# Reading a nanobody interface on a Burkholderiales calcium-binding protein

The surface covered by this nanobody combines a loop carrying acidic side chains, a helical stretch near the C-terminus, and hydrophobic residues lying between and beside them. It belongs to a calcium-binding protein from Burkholderiales, of which the sequence here may be a single domain. All structures and outcomes below came from structure prediction, not from laboratory measurement.

Target sequence: LNGGAGSDTYLFGRGDGRDEIHNPDYTADAGLATQDTLRFLEGIDADQLWFRRVNTNLEVSIIGTDDTVRLNSWYGSTPLRIDAFETSSGQTLLSSQVDQLVQAMAAFNPPAPGQITLSQDQRSTLTPVLAASWV

Starting nanobody (VHH, 118 residues): QVQLVQSGGGLVQAGGSLRLSCAASVRDFSDLRAGWYRQAPGKQRELVADIGVFGIANYADSGKGRFTISRDNAKNTVYLQMNRLKPEDTAVYYCHAKDWLTREILAWGQGTQVTVSS

Co-folded model of the target and the binder:
């Protein structure tokens, strides 16, 4: 069974609207080598994902849409985090790299649905961080 | 109305290197994804590498670790550095540009032959 005794893979795609991921309540980090991943389905590239902190949660949105996945308690007092994000084309973002994206993106509003124009400030600020974070 | 002009390519011995270039005509190249497909005789066109508007690269398994894609928005140009070439890399290489959000292909380059002799 996928996601049973070890690693879980969560899926998120265009048209999914607003979803939530509730990581299991960990009783111990000791001795458990789990690998939990959020995979973005076909038609979603890493350049199209916007990362934002909302209260204690991480939200990841597909730029230009209302599709948003919330990862609950990412920033809680005992953080509950998956290990990685993947695109279907094979790009990978480790959870340790998320905060630098969130900080860089916090300087801007996400592009509004339906009208997508990158400013020079967005390009110059985000390009080095995004290019260094996704592999 | 993006036009792409390729350069580079040619004949090289196995283990050698080539750099492909693809220059875009005017407009906001910085808002486009760009990259390379290749087509060997009798095979379907396949992705080699592409690079997004924020410089995030994506590589097909066949070239991962050997190929490097980069872009220079000031020159409206995308580059593919191909190292440690193998005979199976022999193909016509086509650059492309895509709308970064719809992913619609807007243009193809004219094609550049790469031939790797053993």
């Amino acid at each position: 069974l996928n996601g049973g005794a070890g690693s879980d893979t969560y899926l998120f795609g265009r048209g999914d609207g607003r979803d939530e991921i509730h990581n299991p309540d960990y009783t111990a980090d000791a001795g458990l080598a789990t690998q939990d991943t959020l995979r973005f389905l076909e038609g979603i590239d890493a350049d199209q994902l916007w990362f934002r902190r909302v209260n204690t949660n991480l939200e990841v949105s597909i730029i230009g849409t209302d599709d948003t996945v919330r990862l609950n308690s990412w920033y809680g007092s005992t953080p509950l985090r998956i290990d990685a994000f993947e695109t279907s084309s094979g790009q990978t973002l480790l959870s340790s790299q998320v905060d630098q994206l969130v900080q860089a993106m916090a300087a801007f509003n996400p592009p509004a649905p339906g009208q997508i124009t990158l400013s020079q400030d967005q390009r110059s600020t985000l390009t080095p961080v995004l290019a260094a974070s996704w592999v | 109305q993006v036009q792409l002009v390729q350069s580079g390519g040619g004949l090289v011995q196995a283990g050698g290197s080539l750099r492909l270039s693809c220059a875009a005509s005017v407009r906001d190249f910085s808002d486009l994804r760009a990259g390379w497909y290749r087509q060997a005789p009798g095979k379907q066109r396949e992705l080699v590498a592409d690079i997004g508007v924020f410089g995030i690269a994506n590589y097909a398994d066949s070239g991962k670790g050997r190929f490097t894609i980069s872009r220079d928005n000031a020159k409206n140009t995308v580059y593919l550095q191909m190292n440690r070439l193998k005979p199976e890399d022999t193909a016509v290489y086509y650059c492309h540009a895509k709308d970064w959000l719809t992913r619609e292909i807007l243009a193809w380059g004219q094609g550049t032959q790469v031939t790797v002799s053993s």

Numbering runs sequentially along each chain and follows no antibody scheme. In the starting model, the binder's CDR1 reached target R123, D45 and D47, its CDR2 lay between target D47 and the helical stretch, and its CDR3 ran along the acidic loop toward target I63 and I116. Each trial was built on, and compared with, the best design up to that point, called the working design.

## 1. F54E

With F54E in CDR2, the modelled interface deteriorated sharply. Binder F54 had rested against target D47, L118, L126, T127 and L130, whereas the variant could not be placed reliably on the target. A glutamate there would put a negative charge among three leucines and next to an aspartate, a likely reason for the failure. The starting sequence remained the working design.

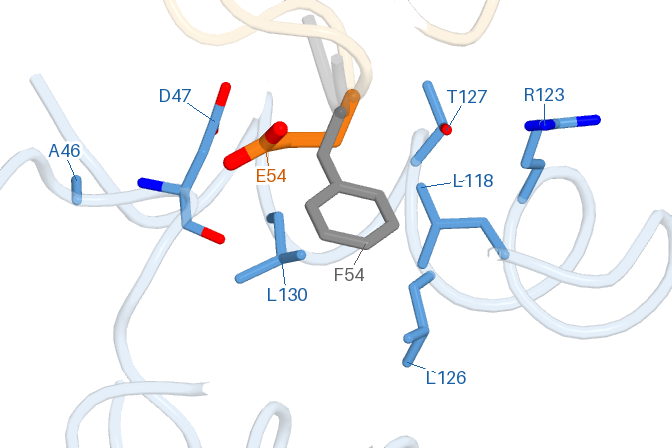
F54E laid onto the earlier design's pose near target D47, L118, L126, T127 and L130, with the old side chain in gray, the new one in orange and target residues in blue. Dashes in these pictures mark polar contacts in a single prediction; the text counts only contacts that most of the models share.

## 2. L101Y

The CDR3 mutation L101Y outperformed the working design in silico by a wide margin. Leucine had touched target I63 and I116 and formed a backbone hydrogen bond with Q48. Tyrosine kept all of this, leaned against Q48, and added hydrogen bonds to target R14 and the backbone of I63. Elsewhere, binder F54 reached target R123, and binder R103 paired with target E42.

Tyrosine probably suited this site because its ring could cover the isoleucines while its hydroxyl reached polar groups at their edge. L101Y was carried forward.

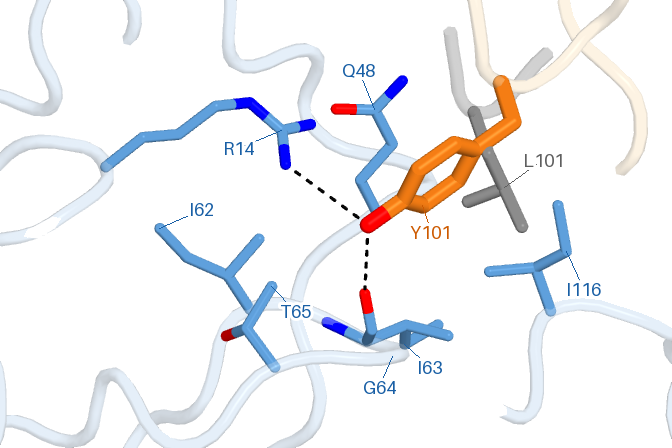
L101Y with target R14, Q48, I63 and I116.

## 3. G55F

G55F, in CDR2, improved the modelled interface. Glycine had only grazed target T127 and A131, while the new ring settled against T127, and neighboring binder F54 lost its contact with target R123. Covering a nearly bare patch of helix, where threonine offers a methyl group, plausibly supplied the gain. G55F joined the working design.

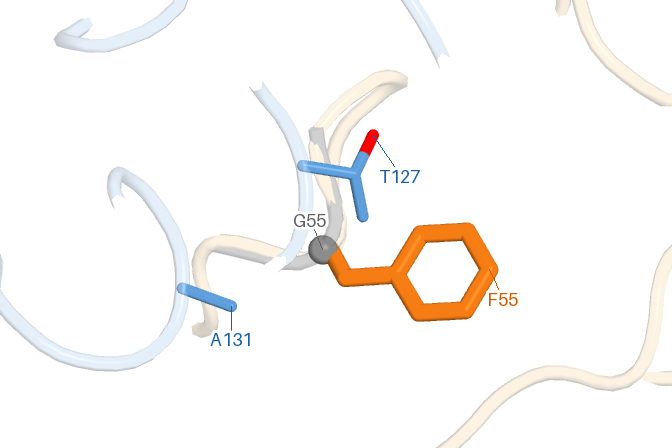
G55F beside target T127 and A131.

## 4. R33K

After R33K in CDR1, the modelled interface was essentially unchanged in quality. Arginine had lain against target D45 and formed salt bridges with both D45 and D47; lysine kept only the bridge to D45. This suggested that a positive charge near D45 was sufficient, and that arginine's broader reach added little. The working design kept R33.

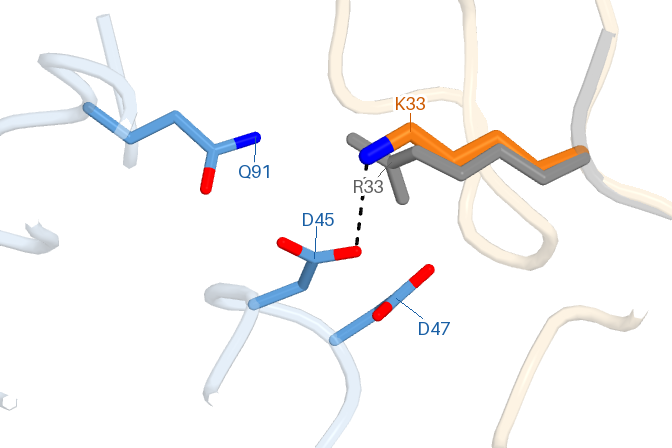
R33K near target D45, D47 and Q91.

## 5. F55L

The variant with F55L in CDR2 underperformed in silico. Leucine touched target T127 just as phenylalanine had. Binder F54 regained target R123, while binder V53 no longer pressed against target D47. These contacts did not clearly explain the drop, although a broad, flat ring may cover the helix better than either leucine or glycine. F55 stayed.

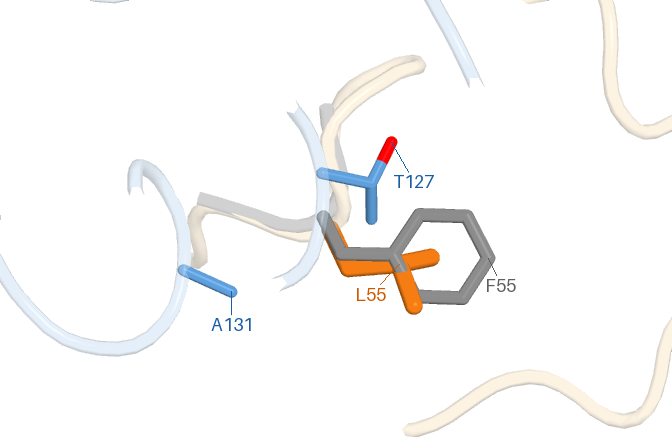
F55L beside target T127 and A131.

## 6. D31S + I56S

Combining D31S in CDR1 with I56S in CDR2 made the modelled interface deteriorate severely. Binder D31 had formed a salt bridge with target R123, and binder I56 had nestled against target A46, D47, L130 and W134. The double variant yielded no trustworthy binding geometry.

Serine can replace neither a full charge nor a branched hydrophobic group, so either loss could have mattered, and the trial could not separate them. Both mutations were dropped.

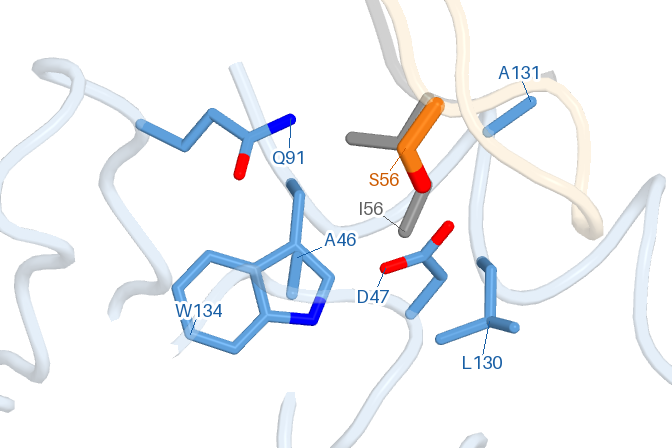
I56S among target A46, D47, L130 and W134.

## 7. D31K

D31K reversed a charge in CDR1 and underperformed the working design in silico. The aspartate's salt bridge with target R123 disappeared, and lysine made only glancing contact with that residue, although binder F54 picked it up again. Replacing an attractive pair with two positive charges was the likely cost. The working design retained D31.

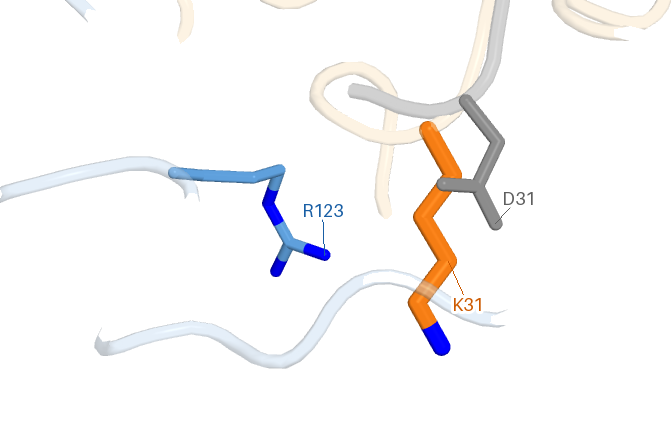
D31K next to target R123.

## 8. F54Y + Y101L

F54Y in CDR2 together with Y101L in CDR3 underperformed heavily in silico. Tyrosine at binder position 54 touched the same target residues as phenylalanine. Leucine at 101 kept the backbone bond to target Q48 and contact with I63, but lost the hydrogen bonds to R14 and the I63 backbone, along with the packing against Q48 and I116. Binder W100 also eased away from target Q48, while binder I56 reached target Q91.

Trial 2 had compared leucine and tyrosine at 101 directly, so that reversal probably explained much of the loss. The effect of the extra hydroxyl at 54 remained unknown. Neither mutation was kept.

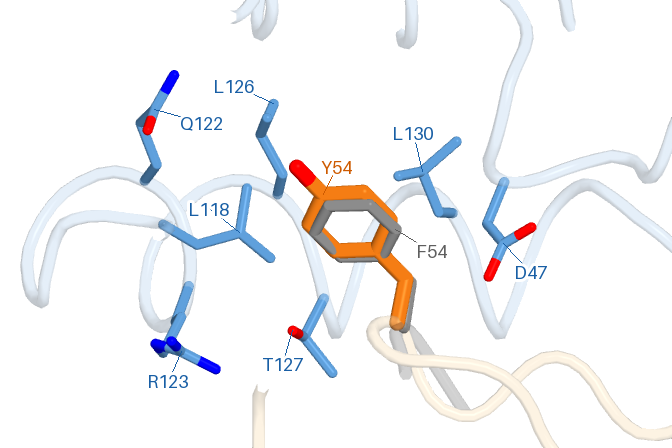
F54Y among target D47, L118, L126, T127 and L130.

## 9. R103N

The modelled interface deteriorated markedly with R103N in CDR3. Arginine had stretched along target G43 and D45 and formed a salt bridge with D45. Asparagine instead hydrogen-bonded to the G43 backbone and to D45 and Q48, while binder Y101 stopped leaning on target Q48.

The new hydrogen bonds evidently did not compensate, perhaps because polar groups on an exposed loop are already well satisfied by water. Both the charge and the close packing had gone, and this trial could not tell which mattered. R103 stayed in place.

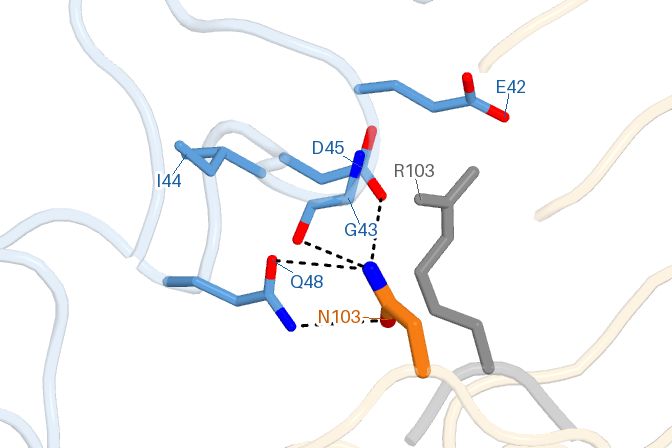
R103N near target G43, D45 and Q48.

## 10. Y101D + R103K

Two CDR3 mutations, Y101D + R103K, underperformed badly in silico. Binder Y101 had engaged target R14, Q48, I63 and I116, and binder R103 had engaged target G43 and D45, but the prediction found no dependable placement for the variant. Aspartate would put a short, charged group where a ring had covered isoleucines, while lysine would lack arginine's flat guanidinium group. The blame could not be divided, and the pair was discarded.

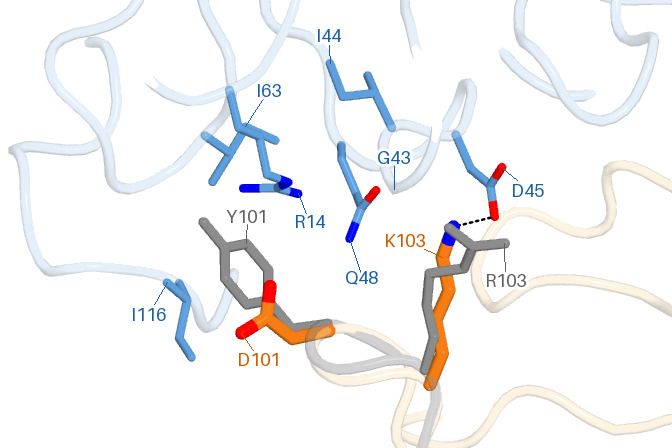
Y101D + R103K with target R14, G43, D45, Q48, I63 and I116.

## 11. W100Q + R103K

With W100Q + R103K, again both in CDR3, the modelled interface deteriorated greatly. Tryptophan had lain against target D47, Q48, I116 and L118. Glutamine lost that packing, kept the backbone bond to Q48 and added a hydrogen bond to D47. Lysine preserved the salt bridge with target D45 but rested against Q48 instead of G43 and D45.

The changes spread into CDR2: binder V53 lost target D47, binder F55 left target T127, and binder D50 came close to the like-charged target D45. New hydrogen bonds from binder N58 to target Q91 and from binder Y101 to target R14, the latter involving backbone, did not rescue it. The large indole may have helped seat the whole binder, though neither mutation was tested alone. The working design stood.

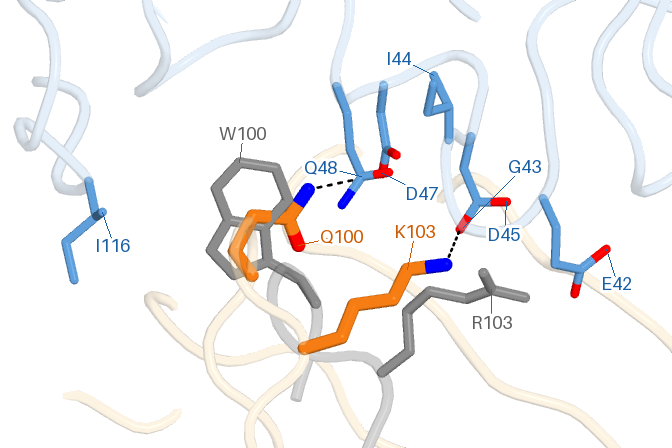
W100Q + R103K with target G43, D45, D47, Q48 and I116.

## 12. S30D

S30D, in CDR1, performed on a par with the working design in silico. Serine and aspartate both made a backbone hydrogen bond with target R123, and the added negative charge formed no salt bridge. The side chain seemed to matter little here, possibly because binder D31 already supplied that arginine with a partner. S30 was retained.

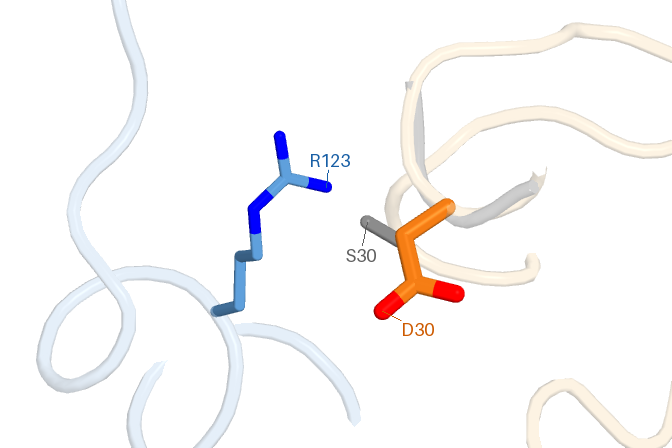
S30D next to target R123.

## 13. Y101H

A large deterioration of the modelled interface followed Y101H in CDR3. Histidine kept the backbone bond to target Q48 and contact with I116, but lost the hydrogen bond to R14, all contact with I63 and the packing against Q48. Binder W100 traded its packing on target Q48 for a hydrogen bond to D47, and binder S30 lost its bond to target R123.

A smaller polar ring apparently could not span the site. Taken with the leucine variants, this suggested that tyrosine's length, hydrophobic face and hydroxyl worked together. Y101 remained.

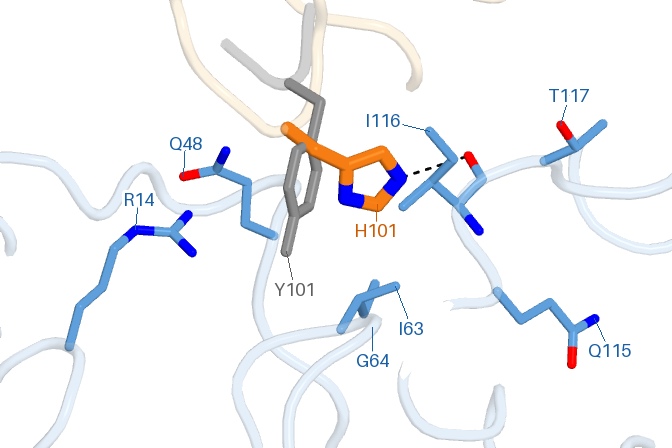
Y101H near target R14, Q48, I63 and I116.

## 14. K98R + R103L

The CDR3 pair K98R + R103L outperformed the working design in silico. Neither lysine nor arginine at binder position 98 made a lasting contact with the target. Leucine at 103 gave up the salt bridge with target D45 but still lay against G43 and D45, and binder I56 lost contact with target D47.

The contacts alone did not explain the gain, which could not be assigned to either mutation. Still, leucine preserved the packing that asparagine and lysine had lost in trials 9 and 11, so covering this loop may have mattered more than matching its charge. Both mutations entered the working design.

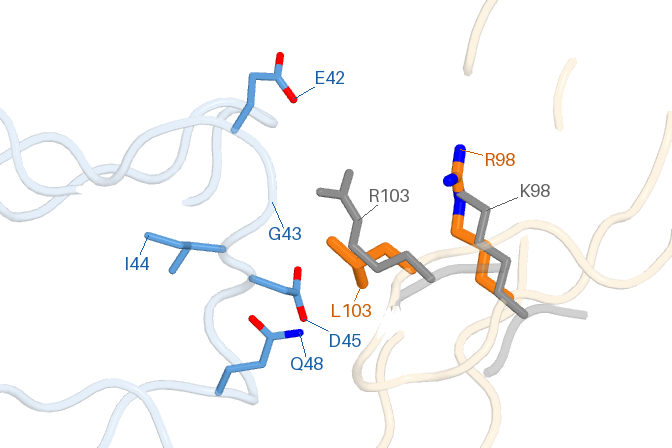
K98R + R103L with target G43, D45 and Q48.

## 15. R33Q + V53P

R33Q in CDR1 plus V53P in CDR2 underperformed drastically in silico. Binder R33 had formed a salt bridge with target D45, while binder V53 had touched target D47 and made a backbone hydrogen bond with it. No convincing complex emerged for the variant.

Glutamine removed the charge that lysine had preserved in trial 4. Proline lacks a backbone NH and could also have distorted the loop carrying F54. Either might have been responsible, and neither was adopted.

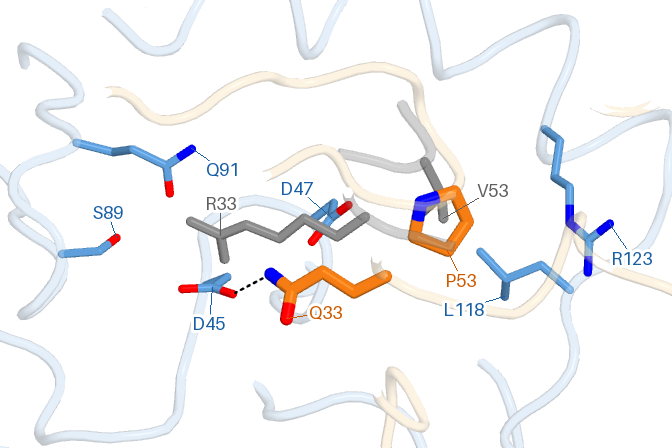
R33Q + V53P near target D45, D47 and L118.

## 16. F54S

On introducing F54S in CDR2, the modelled interface deteriorated steeply. Serine made side-chain and backbone hydrogen bonds with target D47, but of phenylalanine's packing partners it retained only L130. Binder W100 lost target L118 and binder S30 lost its bond to target R123, while binder I56 gained target Q91.

As with glutamate, a polar residue seemed a poor substitute for a ring filling this leucine-lined site. The working design kept F54.

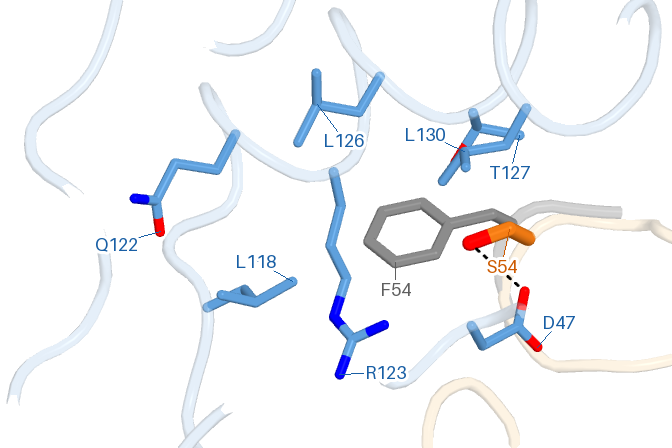
F54S among target D47, L118, L126, T127 and L130.

## The best design and what the target favored

The best design carried G55F + K98R + L101Y + R103L. It far outperformed the starting nanobody in silico, and its interface was predicted with confidence, although real binding remains untested.

Final sequence: QVQLVQSGGGLVQAGGSLRLSCAASVRDFSDLRAGWYRQAPGKQRELVADIGVFFIANYADSGKGRFTISRDNAKNTVYLQMNRLKPEDTAVYYCHARDWYTLEILAWGQGTQVTVSS

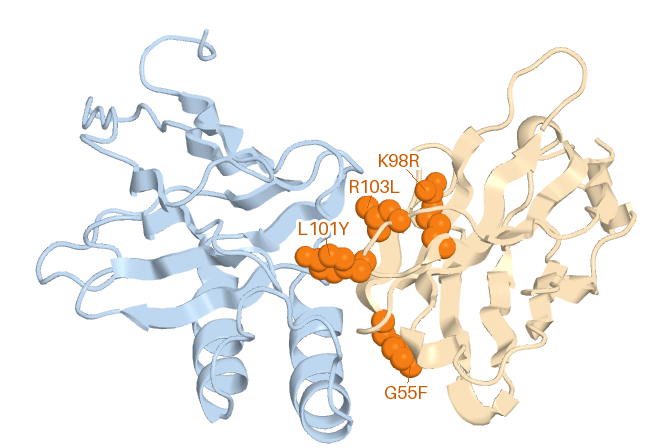
The whole final complex, with the target in pale blue, the binder in pale orange and side chains that differ from the start as orange spheres.

The predictions favored an interface built around aromatic side chains. The clearest preferences were for binder F54 against target L118, L126 and L130, and binder Y101 across target I63 and I116 with hydrogen bonds to R14 and the I63 backbone. Phenylalanine was also preferred at binder 55, over target T127. Binder V53, I56 and W100 contributed further hydrophobic contact around target D47, L130, W134 and L118, but were only changed in pairs, so the case for each was weaker.

For charge, the models favored an acidic residue at binder 31 facing target R123, and accepted arginine or lysine at binder 33 facing target D45. Position 30 tolerated serine or aspartate. At 103, they appeared to favor a side chain that covered target G43 and D45, and leucine served without any charge when accompanied by K98R.

The changes to avoid, by these predictions, were small or charged residues at binder 54, shorter replacements for tyrosine at 101, a positive charge at 31, and trading close packing for extra hydrogen bonds to the acidic loop.